# Nanobody variants against Paenibacillus HesB

The target was HesB, an Fe-S cluster assembly protein from Paenibacillus. Its binding site consisted of the N-terminal strand, the helix that follows it, and neighbouring strands and loops.

Target sequence: MLFVVSEKAIYSFKNDWDLKEGQYVRIYAKYVGGGSEAFSIGINVSATPIDPTLVKSIGGFNFFIEKTDAWILQDELLQIDCNEDGIFSNKISY

Starting nanobody (VHH) sequence: AVQLQASGGGFVQPGGSLRLSCAASGFTSDDYAEGWFRQAPGKEREFVSAILDEVNFTYYADSVKGRFTISRDNSKNTVYLQMNSLRAEDTATYYCARGDDDDFFIIESADYYDVWGQGTQVTVSS

Backbone model:
């Protein structure tokens, strides 16, 4: 299981989202409904850990995944990057 | 001991091409990231490109997108960097690096790579 964050995304968290050093960033399974892909990757900057399976300090922020969301990363790469529309995420299957 | 050996550097005119190679020896891990970094004199080391072996994932610095291609030959335990349309600003010592697959990392950050090859010089000049 691998979680990759770009420097562009870190910059955007600091400067566009105004996140402070040491803030928690929750990565979660976001239901988007319908179609062939029912779930996407959600990002929540207002949450703190309750029972996380993973907590990692990256670029000055504490990224975490709750145990209830851990299935979304099984045998997949999670990428967090930033483009002209802002921060986005991808799942890439092994 | 795990060793990385970078090769393929040289002198080339602007618009030319070079192919760098990074051969790994003494390491058997199946989950790893391999990357290329470069450092010009008087500048800080900067990220060029990386590949994650078990996932068909490649990532490039914006300055090299569309010109450079990273690839891997698992049978030779070797990573390649094909550099096309070279420019004077590509002149640098190029280093290959390898990091163990971990839960999280910033793919562009040298801090996440723990094995480094000796550099190979690329000089782009008229």
């Amino acid at each position: 299981m691998l979680f990759v964050v770009s420097e562009k995304a870190i910059y955007s968290f600091k400067n566009d989202w105004d996140l402070k050093e040491g803030q928690y960033v929750r990565i979660y399974a976001k239901y988007v409904g319908g179609g062939s892909e029912a779930f996407s990757i959600g990002i929540n900057v207002s949450a703190t850990p309750i029972d996380p399976t993973l907590v990692k300090s990256i670029g000055g922020f504490n990224f975490f995944i709750e145990k209830t969301d851990a299935w979304i990363l099984q045998d997949e790469l999670l990428q967090i990057d930033c483009n002209e529309d802002g921060i986005f995420s991808n799942k890439i299957s092994y | 001991a795990v060793q990385l050996q970078a090769s393929g550097g040289g002198f080339v005119q602007p618009g030319g091409s070079l192919r760098l190679s990074c051969a790994a020896s003494g390491f058997t891990s199946d989950d790893y990231a391999e990357g290329w970094f470069r450092q010009a004199p008087g500048k800080e080391r900067e990220f060029v490109s990386a590949i994650l072996d078990e996932v068909n994932f490649t990532y490039y610095a914006d300055s090299v997108k569309g010109r450079f291609t990273i690839s891997r030959d698992n049978s030779k335990n070797t990573v390649y960097l094909q550099m096309n349309s070279l420019r004077a600003e590509d002149t640098a010592t190029y280093y290959c690096a390898r990091g163990d697959d971990d839960d999280f990392f910033i793919i562009e950050s040298a801090d996440y790579y723990d094995v480094w090859g000796q550099g190979t010089q690329v000089t782009v000049s008229s």

Residues are numbered sequentially along each chain, without an antibody numbering scheme. All structures and binding effects came from computed models of the complex, and none was measured.

In the starting design, which served as the first lead, the binder's CDR3 ran along target residues Phe3 to Glu7. Its CDR2 lay against target Leu77, Gln79, Asp81, Ile92 and Tyr94. Each candidate was built from the current lead and compared with it.

## 1. F57G, D102L and I106L

Together, F57G, D102L and I106L likely disfavored complex formation, and the starting design remained the lead. The candidate could not be placed reliably on the target. In the lead, binder Phe57 covered target Leu77, Gln79 and Ile92, binder Asp102 formed a salt bridge with target Lys56, and binder Ile106 touched target Glu7 and Ile58. Losing the ring or the charge could have mattered, but the effects were not separated.

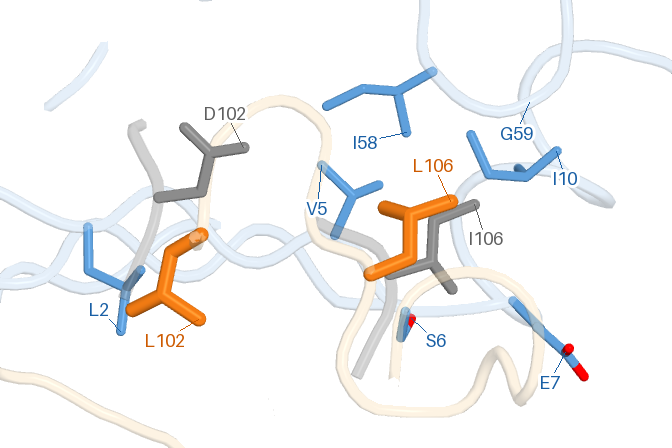
I106L and D102L laid onto the earlier design's pose, with old side chains gray, new ones orange, and target residues including Leu2, Glu7 and Ile58 blue. Dashes in these pictures mark polar contacts in a single prediction; only those that persist from model to model count as bonds in the text.

## 2. E108D

I'd call E108D a big predicted winner for binding, and it became the current lead. Both acids at this CDR3 position rested against target Ser6 and Glu7 and hydrogen-bonded to the Glu7 backbone, despite the nearby like charge. The gains appeared on either side: binder Ile107 made a backbone hydrogen bond with target Val5, and binder Ser109 touched and hydrogen-bonded to target Glu7. Being one methylene shorter, Asp may have let the loop settle closer to the strand.

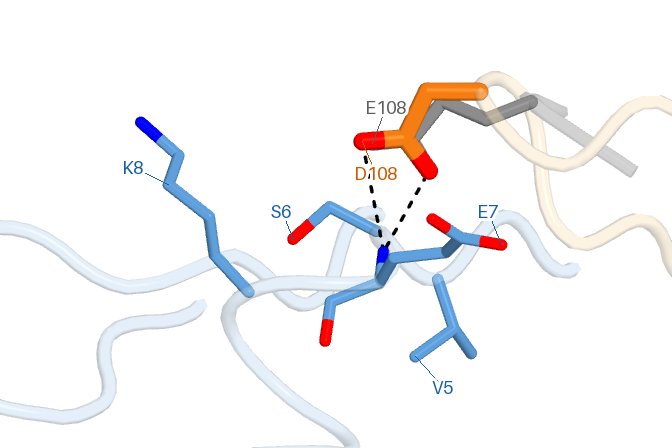
E108D beside target Val5, Ser6, Glu7 and Lys8.

## 3. F105I

Variant F105I was annotated as affinity-preserving in the prediction and was not kept. Either CDR3 residue paired its backbone with target Phe3 and Val5, and Ile also touched target Val4. This position probably contributed mainly through its backbone, which would explain why the ring was dispensable.

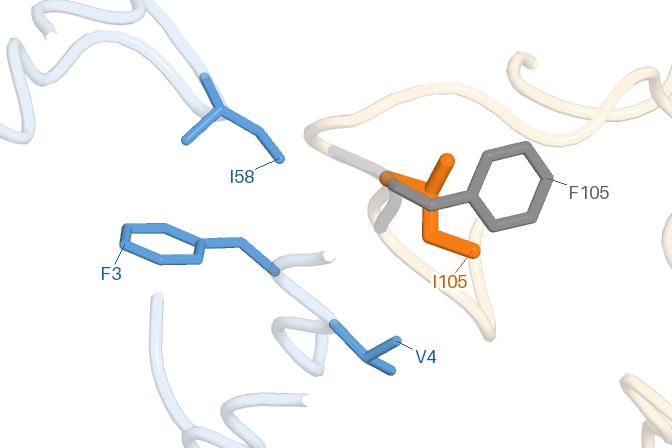
F105I with target Phe3, Val4 and Ile58.

## 4. D103S, D108E and D111S

The combination of D103S, D108E and D111S likely disfavored complex formation strongly and was dropped. No dependable bound arrangement emerged. Binder Asp103 had made a backbone hydrogen bond with target Phe3 and a salt bridge with target Lys56, whereas binder Asp111 had no consistent partner. Ser cannot form that salt bridge, although undoing E108D might alone have accounted for the decline.

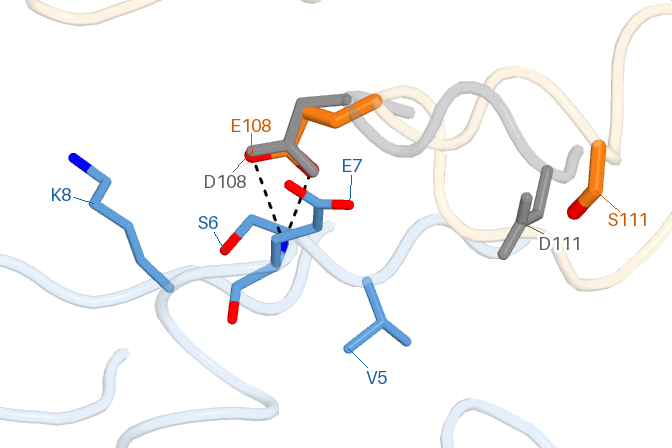
D108E and D111S, shown with target Val5 to Lys8.

## 5. F104S

I'd call F104S a predicted winner for binding, and it joined E108D in the current lead. The binder's CDR3 ring had lain against target Phe3, Lys56 and Ile58. Ser kept contact with Phe3 and Ile58 and added a hydrogen bond to the Phe3 backbone. Satisfying a polar group on the target strand may have outweighed the lost hydrophobic surface.

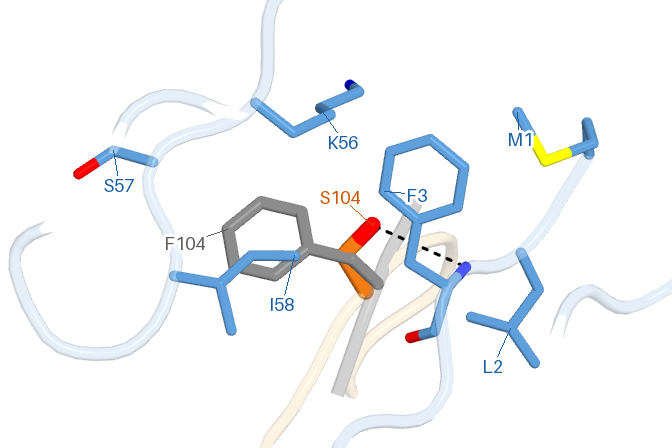
F104S among target Phe3, Lys56 and Ile58.

## 6. S104V

Variant S104V was predicted to be affinity-lowering, so Ser stayed. Val touched target Lys56 and Ile58 but lost both the packing and the hydrogen bond with target Phe3. The missing hydroxyl was a plausible cause, and a new contact between binder Leu52 and target Leu77 did not compensate.

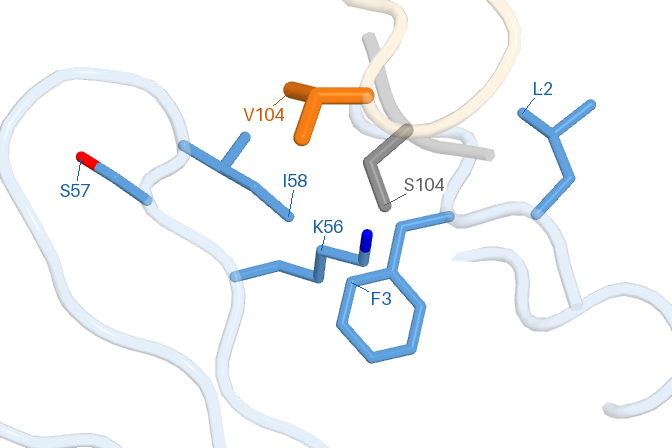
S104V near target Phe3, Lys56 and Ile58.

## 7. S104L

S104L likely disfavored complex formation by a wide margin, leaving the lead unchanged. Leu reached target Phe3 and Lys56 but gave up the hydrogen bond and the contact with target Ile58. Taken with Val, this suggested that branched aliphatic side chains fitted poorly here, offering neither a polar group nor a flat ring.

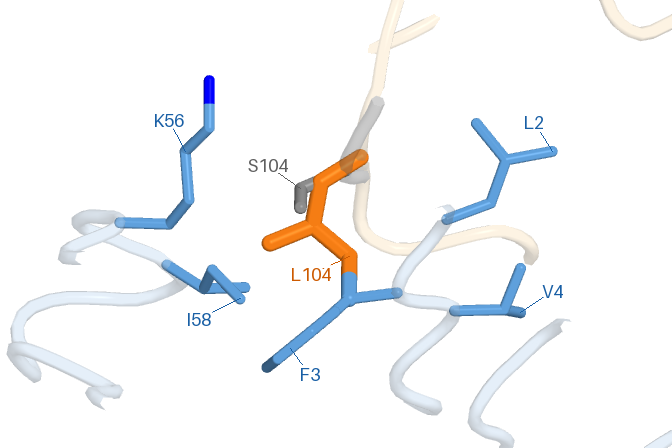
S104L near target Phe3, Val4, Lys56 and Ile58.

## 8. I106N

I'd call I106N a predicted loser for binding, and it was set aside. Binder Ile106 in CDR3 had nestled among target Ser6, Glu7, Ile10 and Ile58. Asn hydrogen-bonded to Glu7 but no longer reached Ser6 or Ile10. Binder Asp103 and Ser104 also lost some packing, and binder Ile107 lost its backbone bond to target Val5. A hydrophobic side chain here appeared to help seat the whole loop.

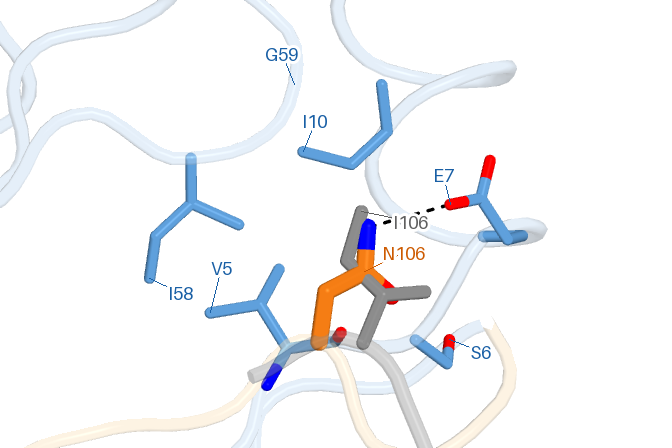
I106N with target Ser6, Glu7, Ile10 and Ile58.

## 9. S109N

Variant S109N was computed to be affinity-preserving and was not adopted. In the current lead, this CDR3 Ser simply touched target Glu7. Asn added a hydrogen bond to it, and binder Asp108 was no longer close to that residue's negative charge. The contacts did not explain why these changes brought no clear gain.

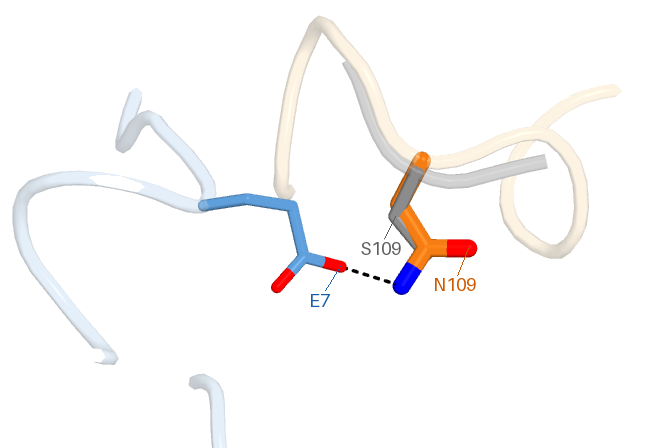
S109N beside target Glu7.

## 10. F57V

F57V likely disfavored complex formation strongly, so Phe was retained. The CDR2 ring had rested on target Gln79 and Ile92, while Val touched target Leu77 and Ile92. Binder Tyr59 also lost its hydrogen bond and packing with target Asp81. The large ring may therefore have both covered these strands and held Tyr59 in position.

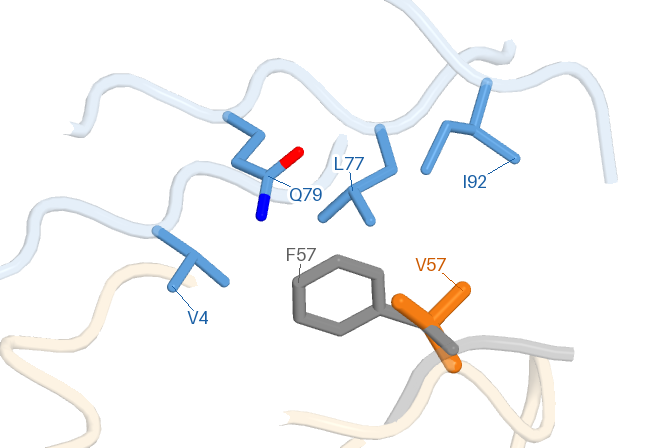
F57V facing target Val4, Leu77, Gln79 and Ile92.

## 11. D103Y, S104T and I107T

I'd call the combination of D103Y, S104T and I107T a heavy predicted loser for binding, and the lead stood. The candidate's position on the target was uncertain. The mutations removed the charge that paired with target Lys56, added a methyl group to the side chain bonded to target Phe3, and put a polar residue where Ile had touched target Val4. None could be blamed individually.

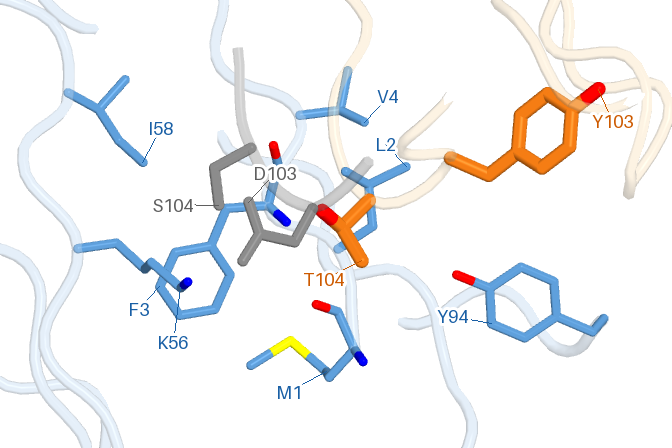
S104T and D103Y laid onto the earlier design's pose, with target Phe3, Lys56 and Ile58.

## 12. D102K, S104Y and S109N

The variant with D102K, S104Y and S109N was modelled as affinity-preserving and was not carried forward. Binder position 102 stayed peripheral, grazing target Met1 instead of Leu2. Binder Tyr104 kept contact with target Phe3 and Ile58, with its hydrogen bond going to the target Ser57 backbone, and binder Asn109 bonded to target Glu7. A large aromatic residue was thus tolerated at 104, at least in this combination.

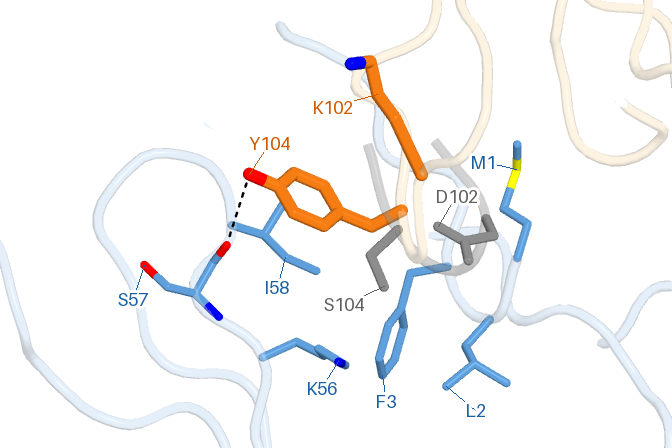
S104Y and D102K with target Met1, Phe3, Ser57 and Ile58.

## 13. E34M

E34M likely left complex formation unaffected, and Glu stayed. Neither residue at this CDR1 position made lasting contact with the target, which was probably why removing the charge mattered little.

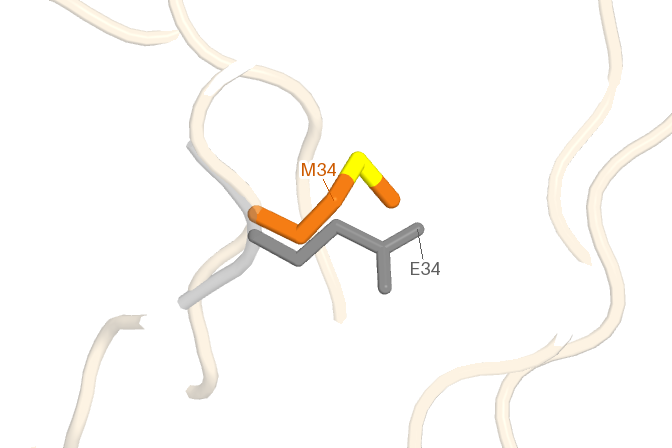
E34M, with no target residue close enough to be drawn.

## 14. D108E

I'd call D108E a major predicted loser for binding, so Asp was kept. Direct contacts with target Ser6 and Glu7 were unchanged. However, binder Asp103, Ile106 and Ser109 lost packing against target Lys56, Ser6 and Glu7, respectively, and binder Lys65 came near the like charge of target Lys8. As in candidate 2, the longer acid seemed to impair the fit of the surrounding loop.

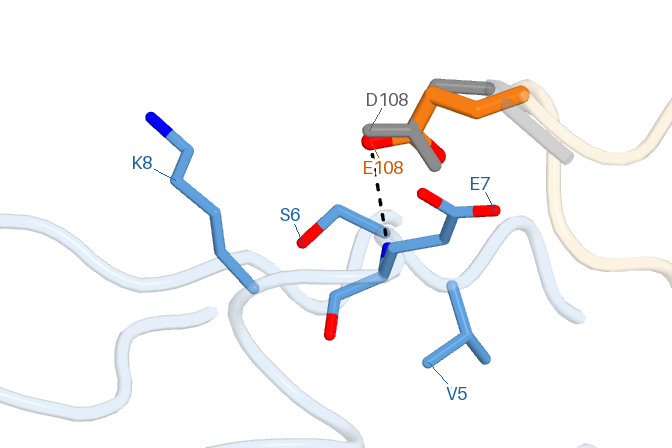
D108E beside target Val5, Ser6, Glu7 and Lys8.

## 15. E54V

Variant E54V was predicted to be affinity-preserving, and the lead did not change. This CDR2 Glu had only brushed target Tyr94, whereas Val packed against it. That extra contact, at the target's C-terminus, apparently added little.

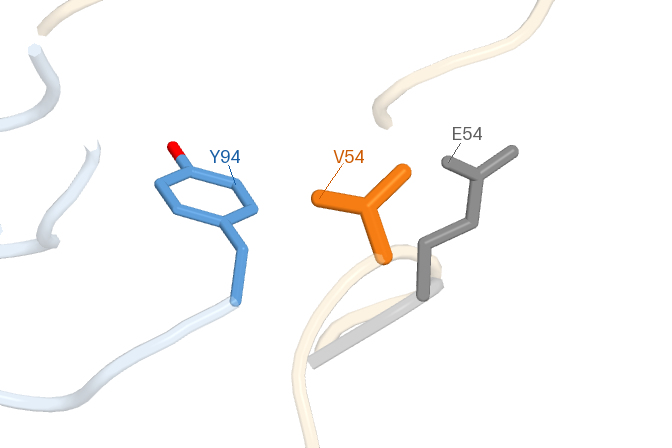
E54V next to target Tyr94.

## 16. S104Y, D108N and S109E

Combining S104Y, D108N and S109E likely disfavored complex formation severely, and the candidate was dropped. It had no reliable binding geometry. In the lead, binder Ser104 had bonded to target Phe3, while binder Asp108 and Ser109 both touched target Glu7. Because Tyr104 was tolerated in candidate 12, suspicion fell on replacing Asp108 or placing a new acid beside Glu7, though neither mutation was tested alone.

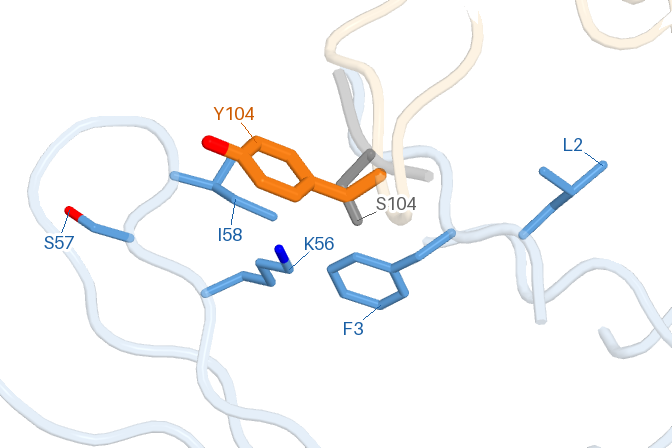
S104Y with target Phe3, Lys56, Ser57 and Ile58.

## 17. D102I, S104F and S109R

I'd call the combination of D102I, S104F and S109R a predicted winner for binding, and it became the current lead. Binder Ile102, like Asp before it, only grazed target Leu2. Binder Phe104 exchanged the Ser hydrogen bond for broad packing across target Met1, Phe3, Leu54, Lys56 and Ile58, and binder Arg109 formed a salt bridge with target Glu7.

Binder Asp108 was no longer near the charge of target Glu7, although binder Asp103 lost its packing and salt bridge with target Lys56. Better charge pairing and wider packing were both plausible contributors, but no mutation could take sole credit.

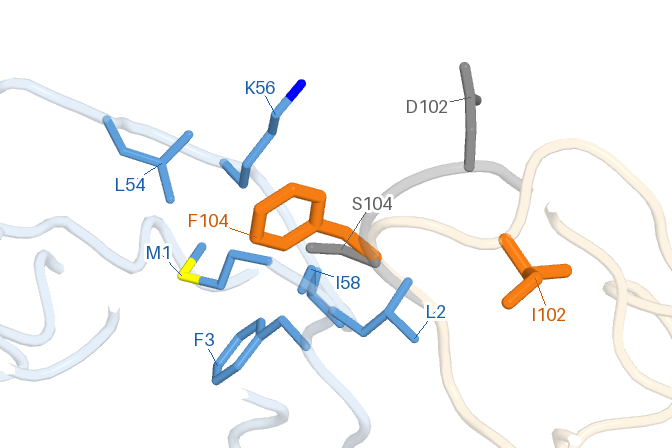
S104F and D102I with target Met1, Leu2, Phe3, Leu54, Lys56 and Ile58.

## The best design

Candidate 17 ranked highest, with a confidently modelled interface and far better predicted binding than the start. It differed from the start by D102I, E108D and S109R, since position 104 had returned to Phe.

Final sequence: AVQLQASGGGFVQPGGSLRLSCAASGFTSDDYAEGWFRQAPGKEREFVSAILDEVNFTYYADSVKGRFTISRDNSKNTVYLQMNSLRAEDTATYYCARGDDIDFFIIDRADYYDVWGQGTQVTVSS

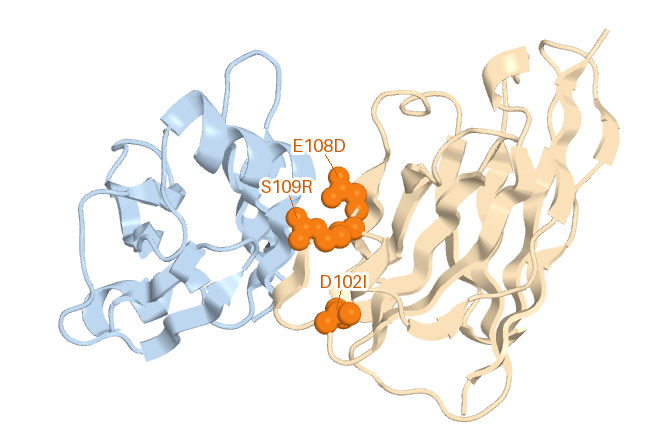
The whole final complex, with the target pale blue, the binder pale orange, and side chains that differ from the start as orange spheres.

## What HesB wants from a binder

The predictions favored a CDR3 that paired its backbone with target Phe3 and Val5 through binder positions 103, 105 and 107. The clearest preference along this loop was Asp over Glu at 108. Hydrophobic Ile was preferred to Asn at 106, against target Ile10 and Ile58, while 105 accepted Phe or Ile. Binder position 104 suited a hydrogen-bonding Ser or, in some combinations, an aromatic ring. Binder Arg109 complemented target Glu7, though it was only tested alongside other mutations.

Outside CDR3, the models favored aromatic binder Phe57 over target Leu77, Gln79 and Ile92. The best design also kept binder Val55 on target Leu77 and Tyr94, binder Tyr59 bonded to target Asp81, and binder Asp62 paired with target Lys8. The mutations at binder positions 34 and 54 made little difference. The predictions argued against a small side chain at binder position 57, Val or Leu at 104, polar Asn at 106, and the longer acid at 108.